# Binder designs against RsmD

The target was the 16S rRNA (guanine(966)-N(2))-methyltransferase RsmD from Flavobacteriales.

Target sequence: MRIISGIKRGQKIIYPKNSNIRPTTDFAKEALFNILNNNYQFSKINVLDLFAGTGNISFEFASRGCKNITCIDINNSIINSLKKSKVKFDFNIKVIQSDALKFLEVCKEDFEIIFCDPPFTFRYYDSIIDKINERNLLKKNGTLIIEHDNNNRFENCYLNKRYGNVNFSFFANE

Starting binder: MSMTEEELEELKEKVKDDKKLRRVINRAQMAIKYGDPDDPEQRENLQKLFEKIKKLLEKYRKQ

A model of the two together, with the target as the first chain:
Amino acid sequence: MRIISGIKRGQKIIYPKNSNIRPTTDFAKEALFNILNNNYQFSKINVLDLFAGTGNISFEFASRGCKNITCIDINNSIINSLKKSKVKFDFNIKVIQSDALKFLEVCKEDFEIIFCDPPFTFRYYDSIIDKINERNLLKKNGTLIIEHDNNNRFENCYLNKRYGNVNFSFFANE
Amino acid sequence: MSMTEEELEELKEKVKDDKKLRRVINRAQMAIKYGDPDDPEQRENLQKLFEKIKKLLEKYRKQ
Repeated sequence: MRIISGIKRGQKIIYPKNSNIRPTTDFAKEALFNILNNNYQFSKINVLDLFAGTGNISFEFASRGCKNITCIDINNSIINSLKKSKVKFDFNIKVIQSDALKFLEVCKEDFEIIFCDPPFTFRYYDSIIDKINERNLLKKNGTLIIEHDNNNRFENCYLNKRYGNVNFSFFANE
Repeated sequence: MSMTEEELEELKEKVKDDKKLRRVINRAQMAIKYGDPDDPEQRENLQKLFEKIKKLLEKYRKQ
């Protein structure tokens, strides 16, 4: 997997060998960012990546000029990899080791984009959605984007885009 | 009710001073542009957006 566009276009993203990371295809990532680029000026938004993993999504935002990105992951090995990649790419990204729901409970910022791509074993999508809404963590023009497989369906999203087995579901500030 | 992307753009121009209504119109435009018209659930979600637009527009006209 690699950065598709921006100041680090074409650079490969390095991630821990034994992680259960499900890589988003370059095609699906490009399609997602085409939608986002038409609706947001990346240099003027706050982005939260709740299950950052390889940094695939966060590094793409950073390469495209986003200056305010927060990466969350519970896995120490992944956090260490994200910190190394942040230095390698010279990205100004906040990297925080935390449980996603615990972070949402204490977070004091709001965001234009919250991205959520949890591991296959994660069962608490409704809790994520509910906590974001309860704590008003999306700005009025903000969007929660959940990446999921074809086995998950979500009510009350305003857009779902499917690219093979990858889905992006979009939720407004409600 | 059903609205085209062009009709939504024309409406958005008529309600420049209502930021909330314009945001809901923009979401409907995104759903039309990027959504799957053959997916029944996406069609239902788009209809909910049209109903929300209608309600907000009625409120806007009463001002």

All structures and binding effects described here were computed, not measured.

## Along the binder's second helix

The first design combined K19->E + R27->M. K19 had no stable target contact, while R27 hydrogen-bonded to the target's K140 backbone, packed against Y158 and A172, and paired with E174. The bottom line was improved predicted binding, and this became the template. E19 formed a salt bridge with the target's K140, and M27 kept only the packing. Charge pairing or a better nonpolar fit could have been responsible.

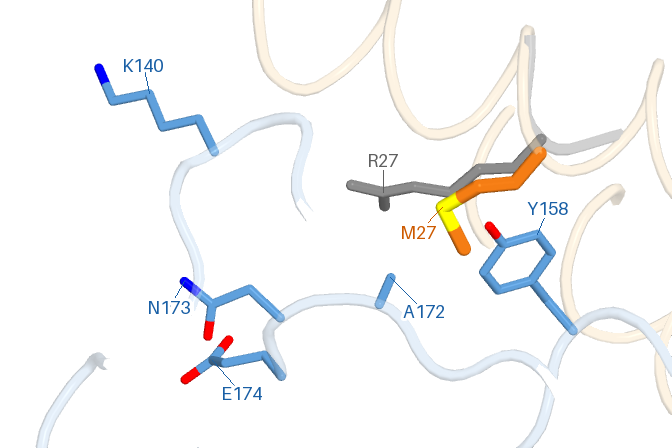
R27->M beside K140, Y158, A172 and E174, with the old side chain gray, the new one orange and target residues blue. The close-ups each come from a single predicted structure, whose polar contacts are dashed; the discussion ignores those that don't recur across predictions.

K33->L replaced a lysine that grazed the target's N38. Predicted affinity fell sharply, and the template stayed. No reliable bound structure emerged, and so faint a contact did not explain the loss.

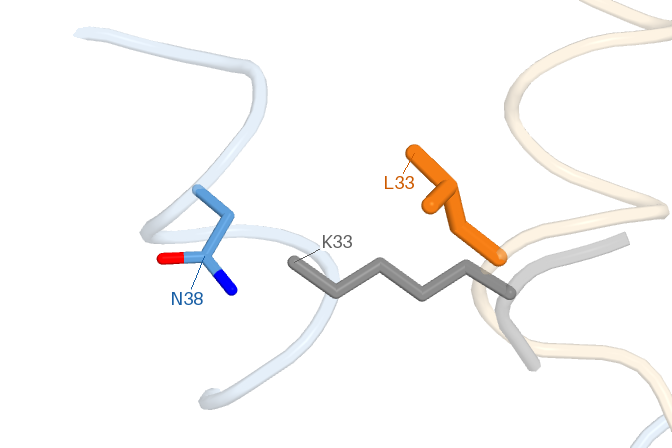
K33->L near the target's N38.

A31->V enlarged an alanine that scarcely reached the target's Y158 and L159. It rendered the binder more potent in the prediction and was kept. Valine packed against Y158, its extra methyl groups probably filling space beside the ring.

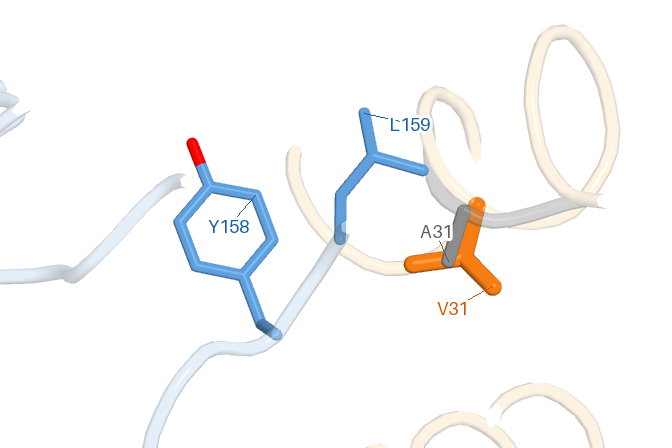
A31->V beside the target's Y158 and L159.

Next came R23->G + N26->M + K59->E. R23 hydrogen-bonded to the target's K140 backbone and lay against N141; the other two had no lasting contacts. The modelled grip was tighter, and all three changes were carried forward. M26 packed against the target's N39 and Y40, G23 only brushed N141, and E59 made no steady contact. The binder's K20 also engaged the target's K140 and N173. The new packing plausibly helped, though this design could not apportion credit.

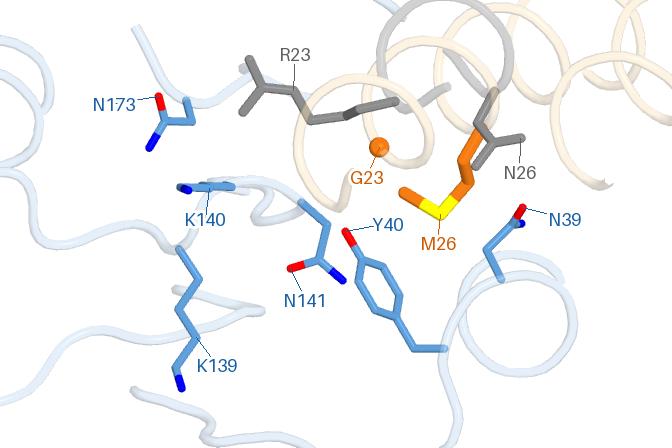
R23->G + N26->M near the target's N39, Y40, K140 and N141.

M30->Q + K33->Q altered a methionine nestled among the target's N39, Y158, L159 and F170, and the lysine near N38. With both in place, the binder was predicted to underperform the template, which stood. Q30 hydrogen-bonded to N39 and Y158 but left L159 and F170, while Q33 still grazed N38. Polar bonds may have been a poor trade for hydrophobic packing.

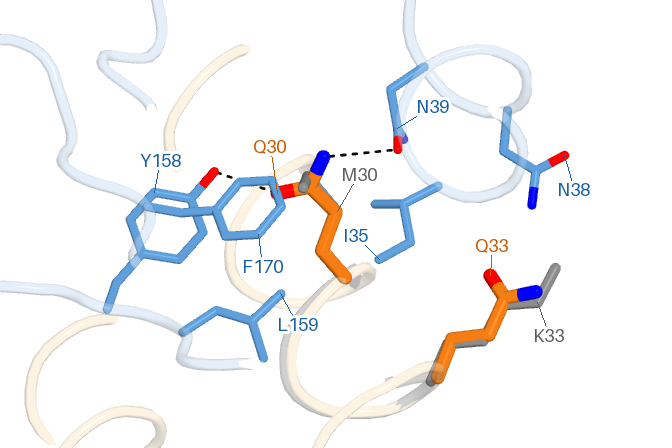
M30->Q + K33->Q near the target's N38, N39, Y158, L159 and F170.

## Around the target's K161 and Y158

Y34->D removed a ring that packed against the target's I35, L159 and K161 and hydrogen-bonded to N38. The change favored binding in the model and joined the template. D34 still touched I35 and K161 and retained the backbone hydrogen bond to K161. The binder's M30 shifted from Y158 to I35, while its N45 and L49 gained contacts with Y158. A smaller side chain may have let the helices settle more closely.

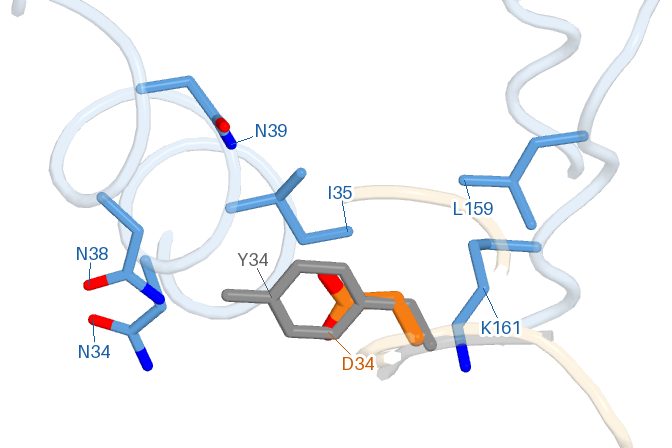
Y34->D beside the target's I35, N38, L159 and K161.

M27->W put a bulky ring in place of the methionine resting on the target's Y158 and A172. The bottom line was poorer predicted binding, so methionine stayed. W27 additionally reached N141 and N173, but the binder lost contacts from K20 to N173, M30 to I35 and L49 to Y158. The ring probably disturbed the surrounding fit.

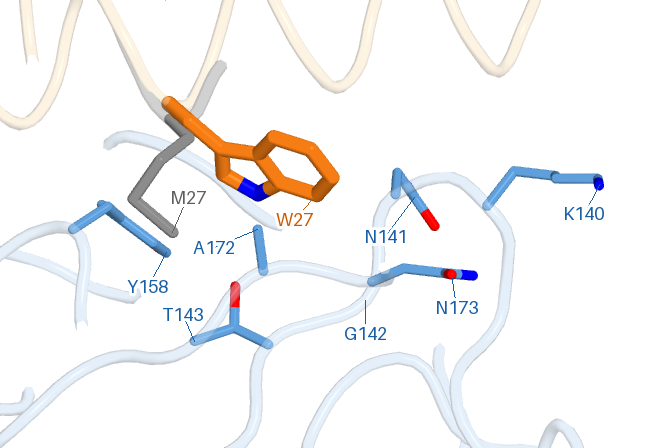
M27->W among the target's N141, Y158, A172 and N173.

D34->N neutralized the aspartate against the target's I35 and K161. Predicted affinity stayed about level, and aspartate was retained. Asparagine preserved those contacts and added L159, suggesting that compact size mattered more here than negative charge.

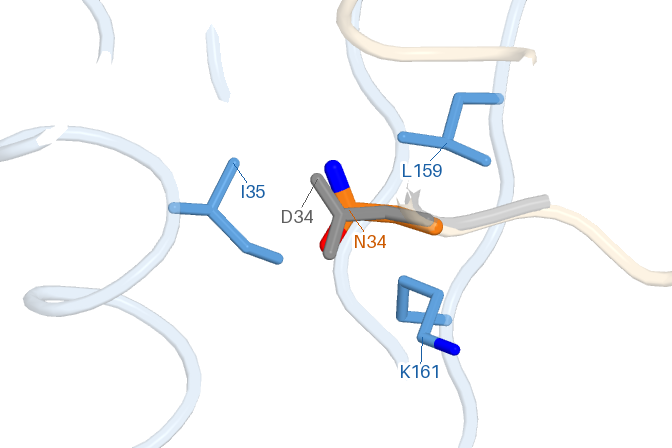
D34->N beside the target's I35, L159 and K161.

## The first helix and the start of the second

E5->Y changed a first-helix residue with no stable target contact. It rendered the binder more potent by prediction and entered the template. Y5 made no steady contact either, and the binder's D34 stopped packing against the target's K161. The contacts did not account for the gain.

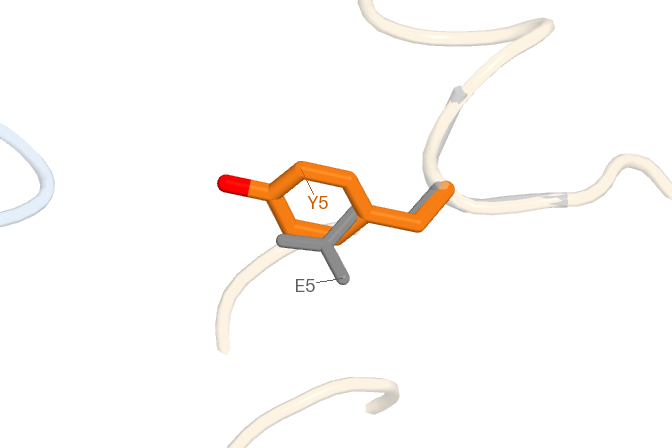
E5->Y, with no target residue close enough to draw.

K20->E reversed the charge of a lysine that lay against the target's K140 and hydrogen-bonded to N173. The computed grip was looser, and the change was dropped. E20 kept the packing but lost the hydrogen bonds, which glutamate cannot donate. The binder's third helix also lost contacts with the target's Y158 and E174, so K20 may have helped position the whole binder.

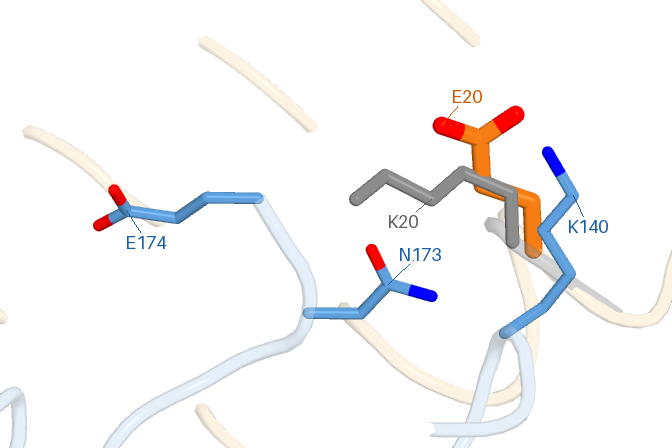
K20->E near the target's K140, N173 and E174.

E19->V replaced a glutamate that by now only skimmed the target's K140 and N141. With valine in place, the binder was predicted to fall far short of the template, and E19 remained. V19 packed against N141, which did not explain the decline. Lost attraction to K140 or valine's weaker helix preference may have contributed.

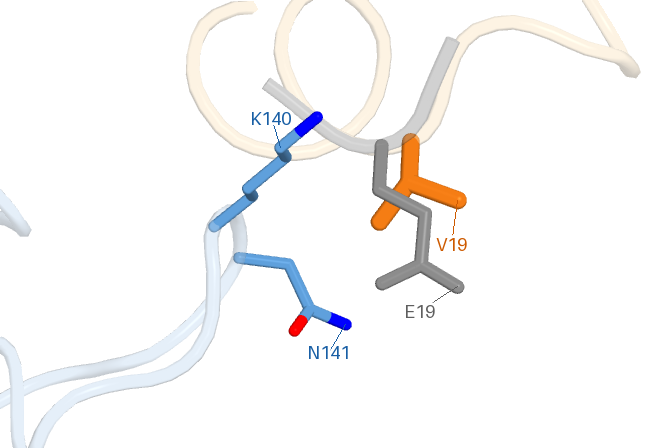
E19->V beside the target's K140 and N141.

## The face toward the target's I35, N39 and Y40

M26->N restored the starting residue where methionine packed against the target's N39 and Y40. This disfavored binding in the model and was not kept. N26 hardly reached N39 and lost Y40. The reversion isolated methionine's contribution, probably that of a long nonpolar chain able to reach the ring.

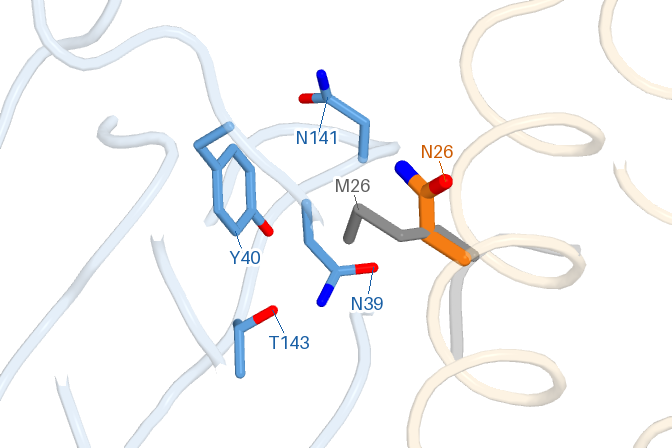
M26->N near the target's N39 and Y40.

The next design was K20->R + M30->A + D34->E. On the target, K20 held K140 and N173, M30 packed against I35, N39, L159 and F170, and D34 met I35 and the K161 backbone. The bottom line was weaker predicted binding, leaving the template unchanged. R20 preserved lysine's contacts and E34 added a salt bridge to K161, but A30 only grazed N39 and L159. Lost hydrophobic packing was a likely, though not isolated, cause.

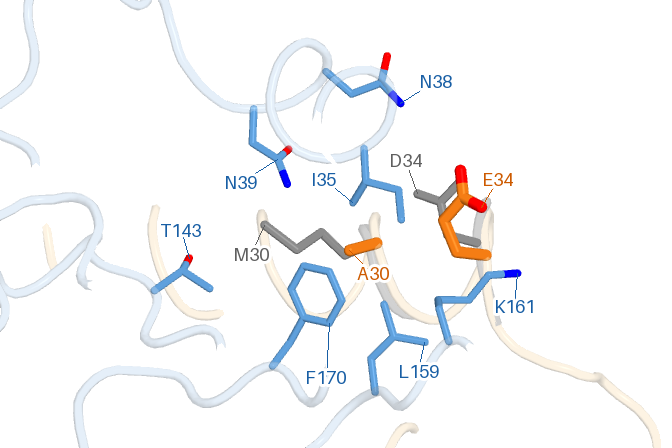
M30->A + D34->E near the target's I35, N39, L159, K161 and F170.

## Where the second and third helices meet the target

V31->W + L49->M changed two residues that both packed against the target's Y158. Predicted affinity fell steeply, and neither was adopted. The model found no dependable binding arrangement. Tryptophan may have overfilled the space that suited valine, though M49 could also have contributed.

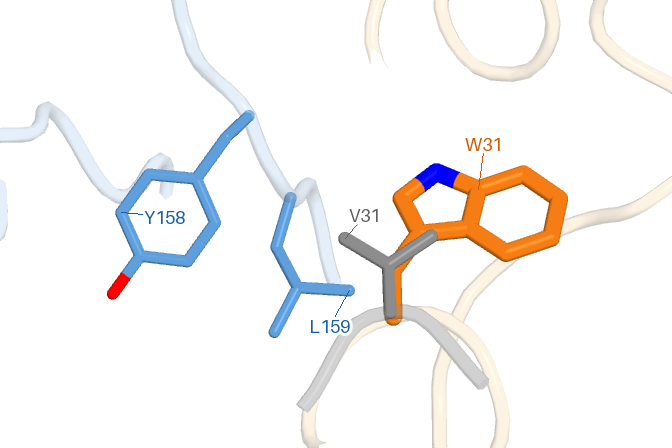
V31->W beside the target's Y158 and L159.

E19->K + D34->F + N45->Q followed. E19 skimmed the target's K140 and N141, D34 met I35 and K161, and N45 packed against Y158 and hydrogen-bonded to its backbone. The changes rendered the binder much less potent in the prediction and were discarded. K19 remained peripheral, F34 packed against I35, N38 and K161, and Q45 bonded to the E155 and C157 backbone instead. The binder's K20 also released the target's N173. Like charges near K140, bulk at 34 or the shifted bonding could each have hurt.

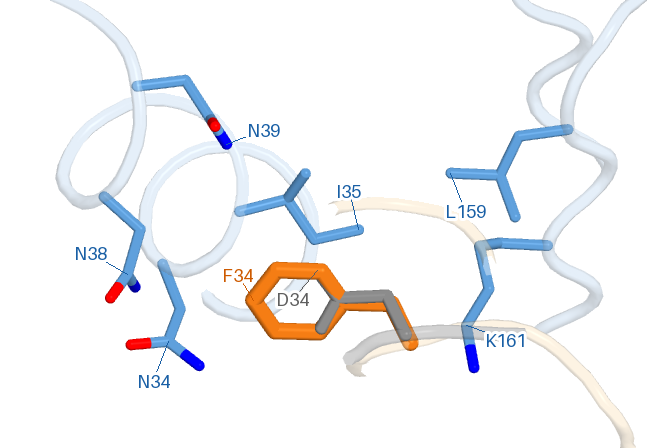
D34->F beside the target's I35, N38 and K161.

D34->K + L49->F + K52->E altered the residue against the target's I35 and K161, the leucine on Y158, and a lysine that hydrogen-bonded to Y158 and paired with E174. The expected grip was far looser, and the template held. No trustworthy complex was obtained. Repulsion was plausible, since the binder's K34 would have faced the target's K161, and its E52 the target's E174.

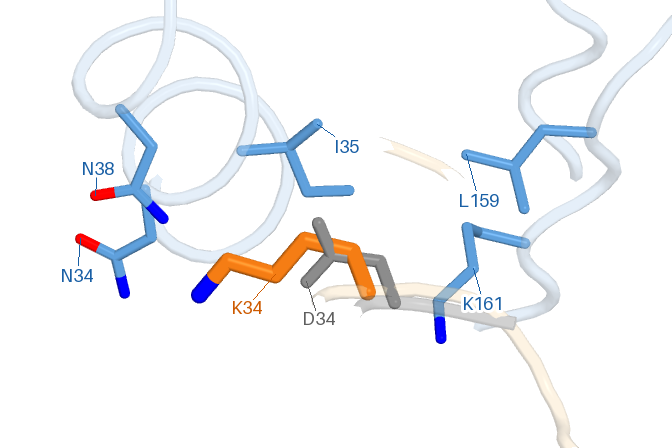
D34->K near the target's I35, L159 and K161.

L49->F was then made alone, again replacing the leucine on the target's Y158. The binder was predicted to underperform the template, though less severely than with all three changes, and leucine stayed. F49 still packed against Y158, but the binder lost hydrogen bonds from N45 to that residue's backbone and from K20 to N173. The larger ring probably nudged the binder out of position.

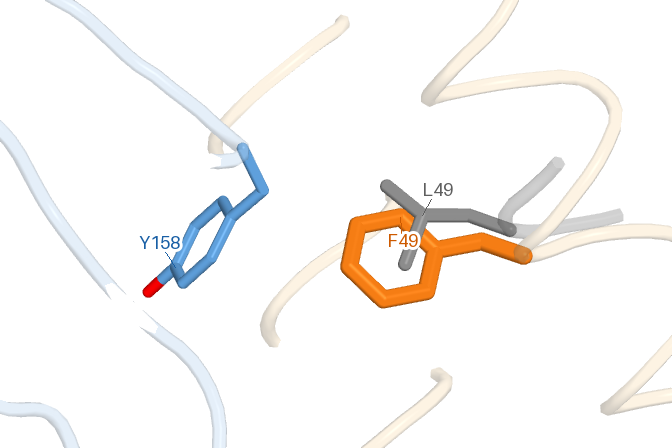
L49->F beside the target's Y158.

In M27->R + Q42->E + K52->E, the old M27 rested on the target's Y158 and A172, Q42 had no stable contact, and K52 held Y158 and E174. The combination strongly disfavored predicted binding and was not retained. R27 kept the packing, E42 brushed L159 and N160, and E52 lost its partners. The binder's K20 and N45 also lost their hydrogen bonds. Breaking the salt bridge to the target's E174 was one likely cost.

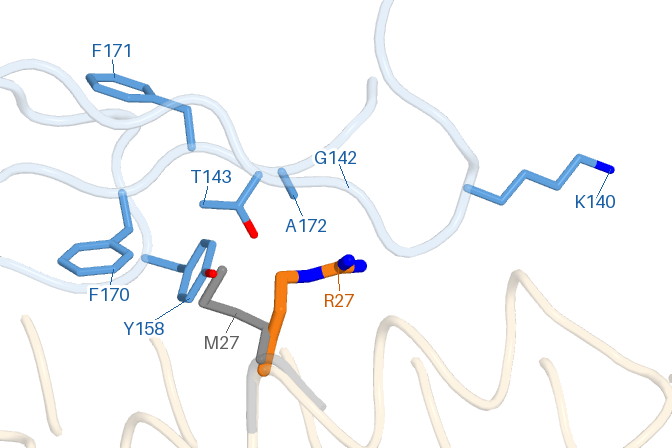
M27->R near the target's Y158, F170 and A172.

## The resulting binder

The best design carried E5->Y + K19->E + R23->G + N26->M + R27->M + A31->V + Y34->D + K59->E. It was predicted to bind far better than the starting binder, with a confidently modelled interface.

Final binder: MSMTYEELEELKEKVKDDEKLRGVIMMAQMVIKDGDPDDPEQRENLQKLFEKIKKLLEEYRKQ

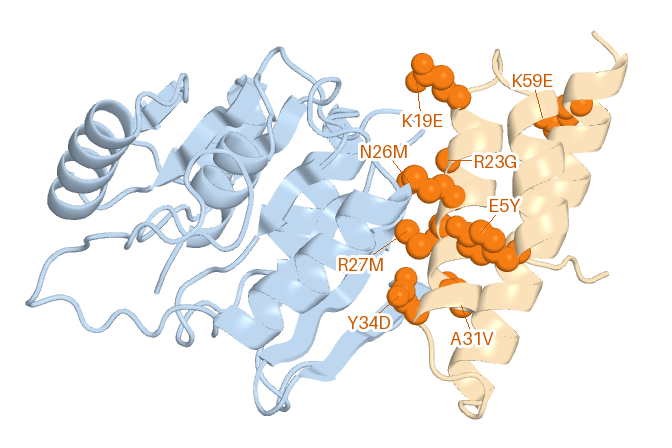
The final complex, with the target pale blue, the binder pale orange and side chains that differ from the start as orange spheres.

## What the target wanted

The predictions favored moderately sized nonpolar side chains around the target's Y158, supplied by the binder's M27, V31 and L49. Its M30 covered the target's I35, N39, L159 and F170, and its M26 reached N39 and Y40. At binder position 34, they favored a compact polar residue, aspartate or asparagine, with a backbone hydrogen bond to the target's K161.

Polar contacts framed this core: binder K20 to target N173, N45 to the Y158 backbone, and K52 to Y158 and E174. Binder E41 also paired with target R153, although it was never varied. E19, K33 and Y5 were preferred over the alternatives tried, for reasons the contacts left unclear.

The predictions argued against large rings at binder positions 27, 34 and 49, asparagine at 26 and glutamate at 20. Tryptophan at 31, a small or polar residue at 30 and glutamate at 52 also looked unfavorable, but were seen only alongside other changes.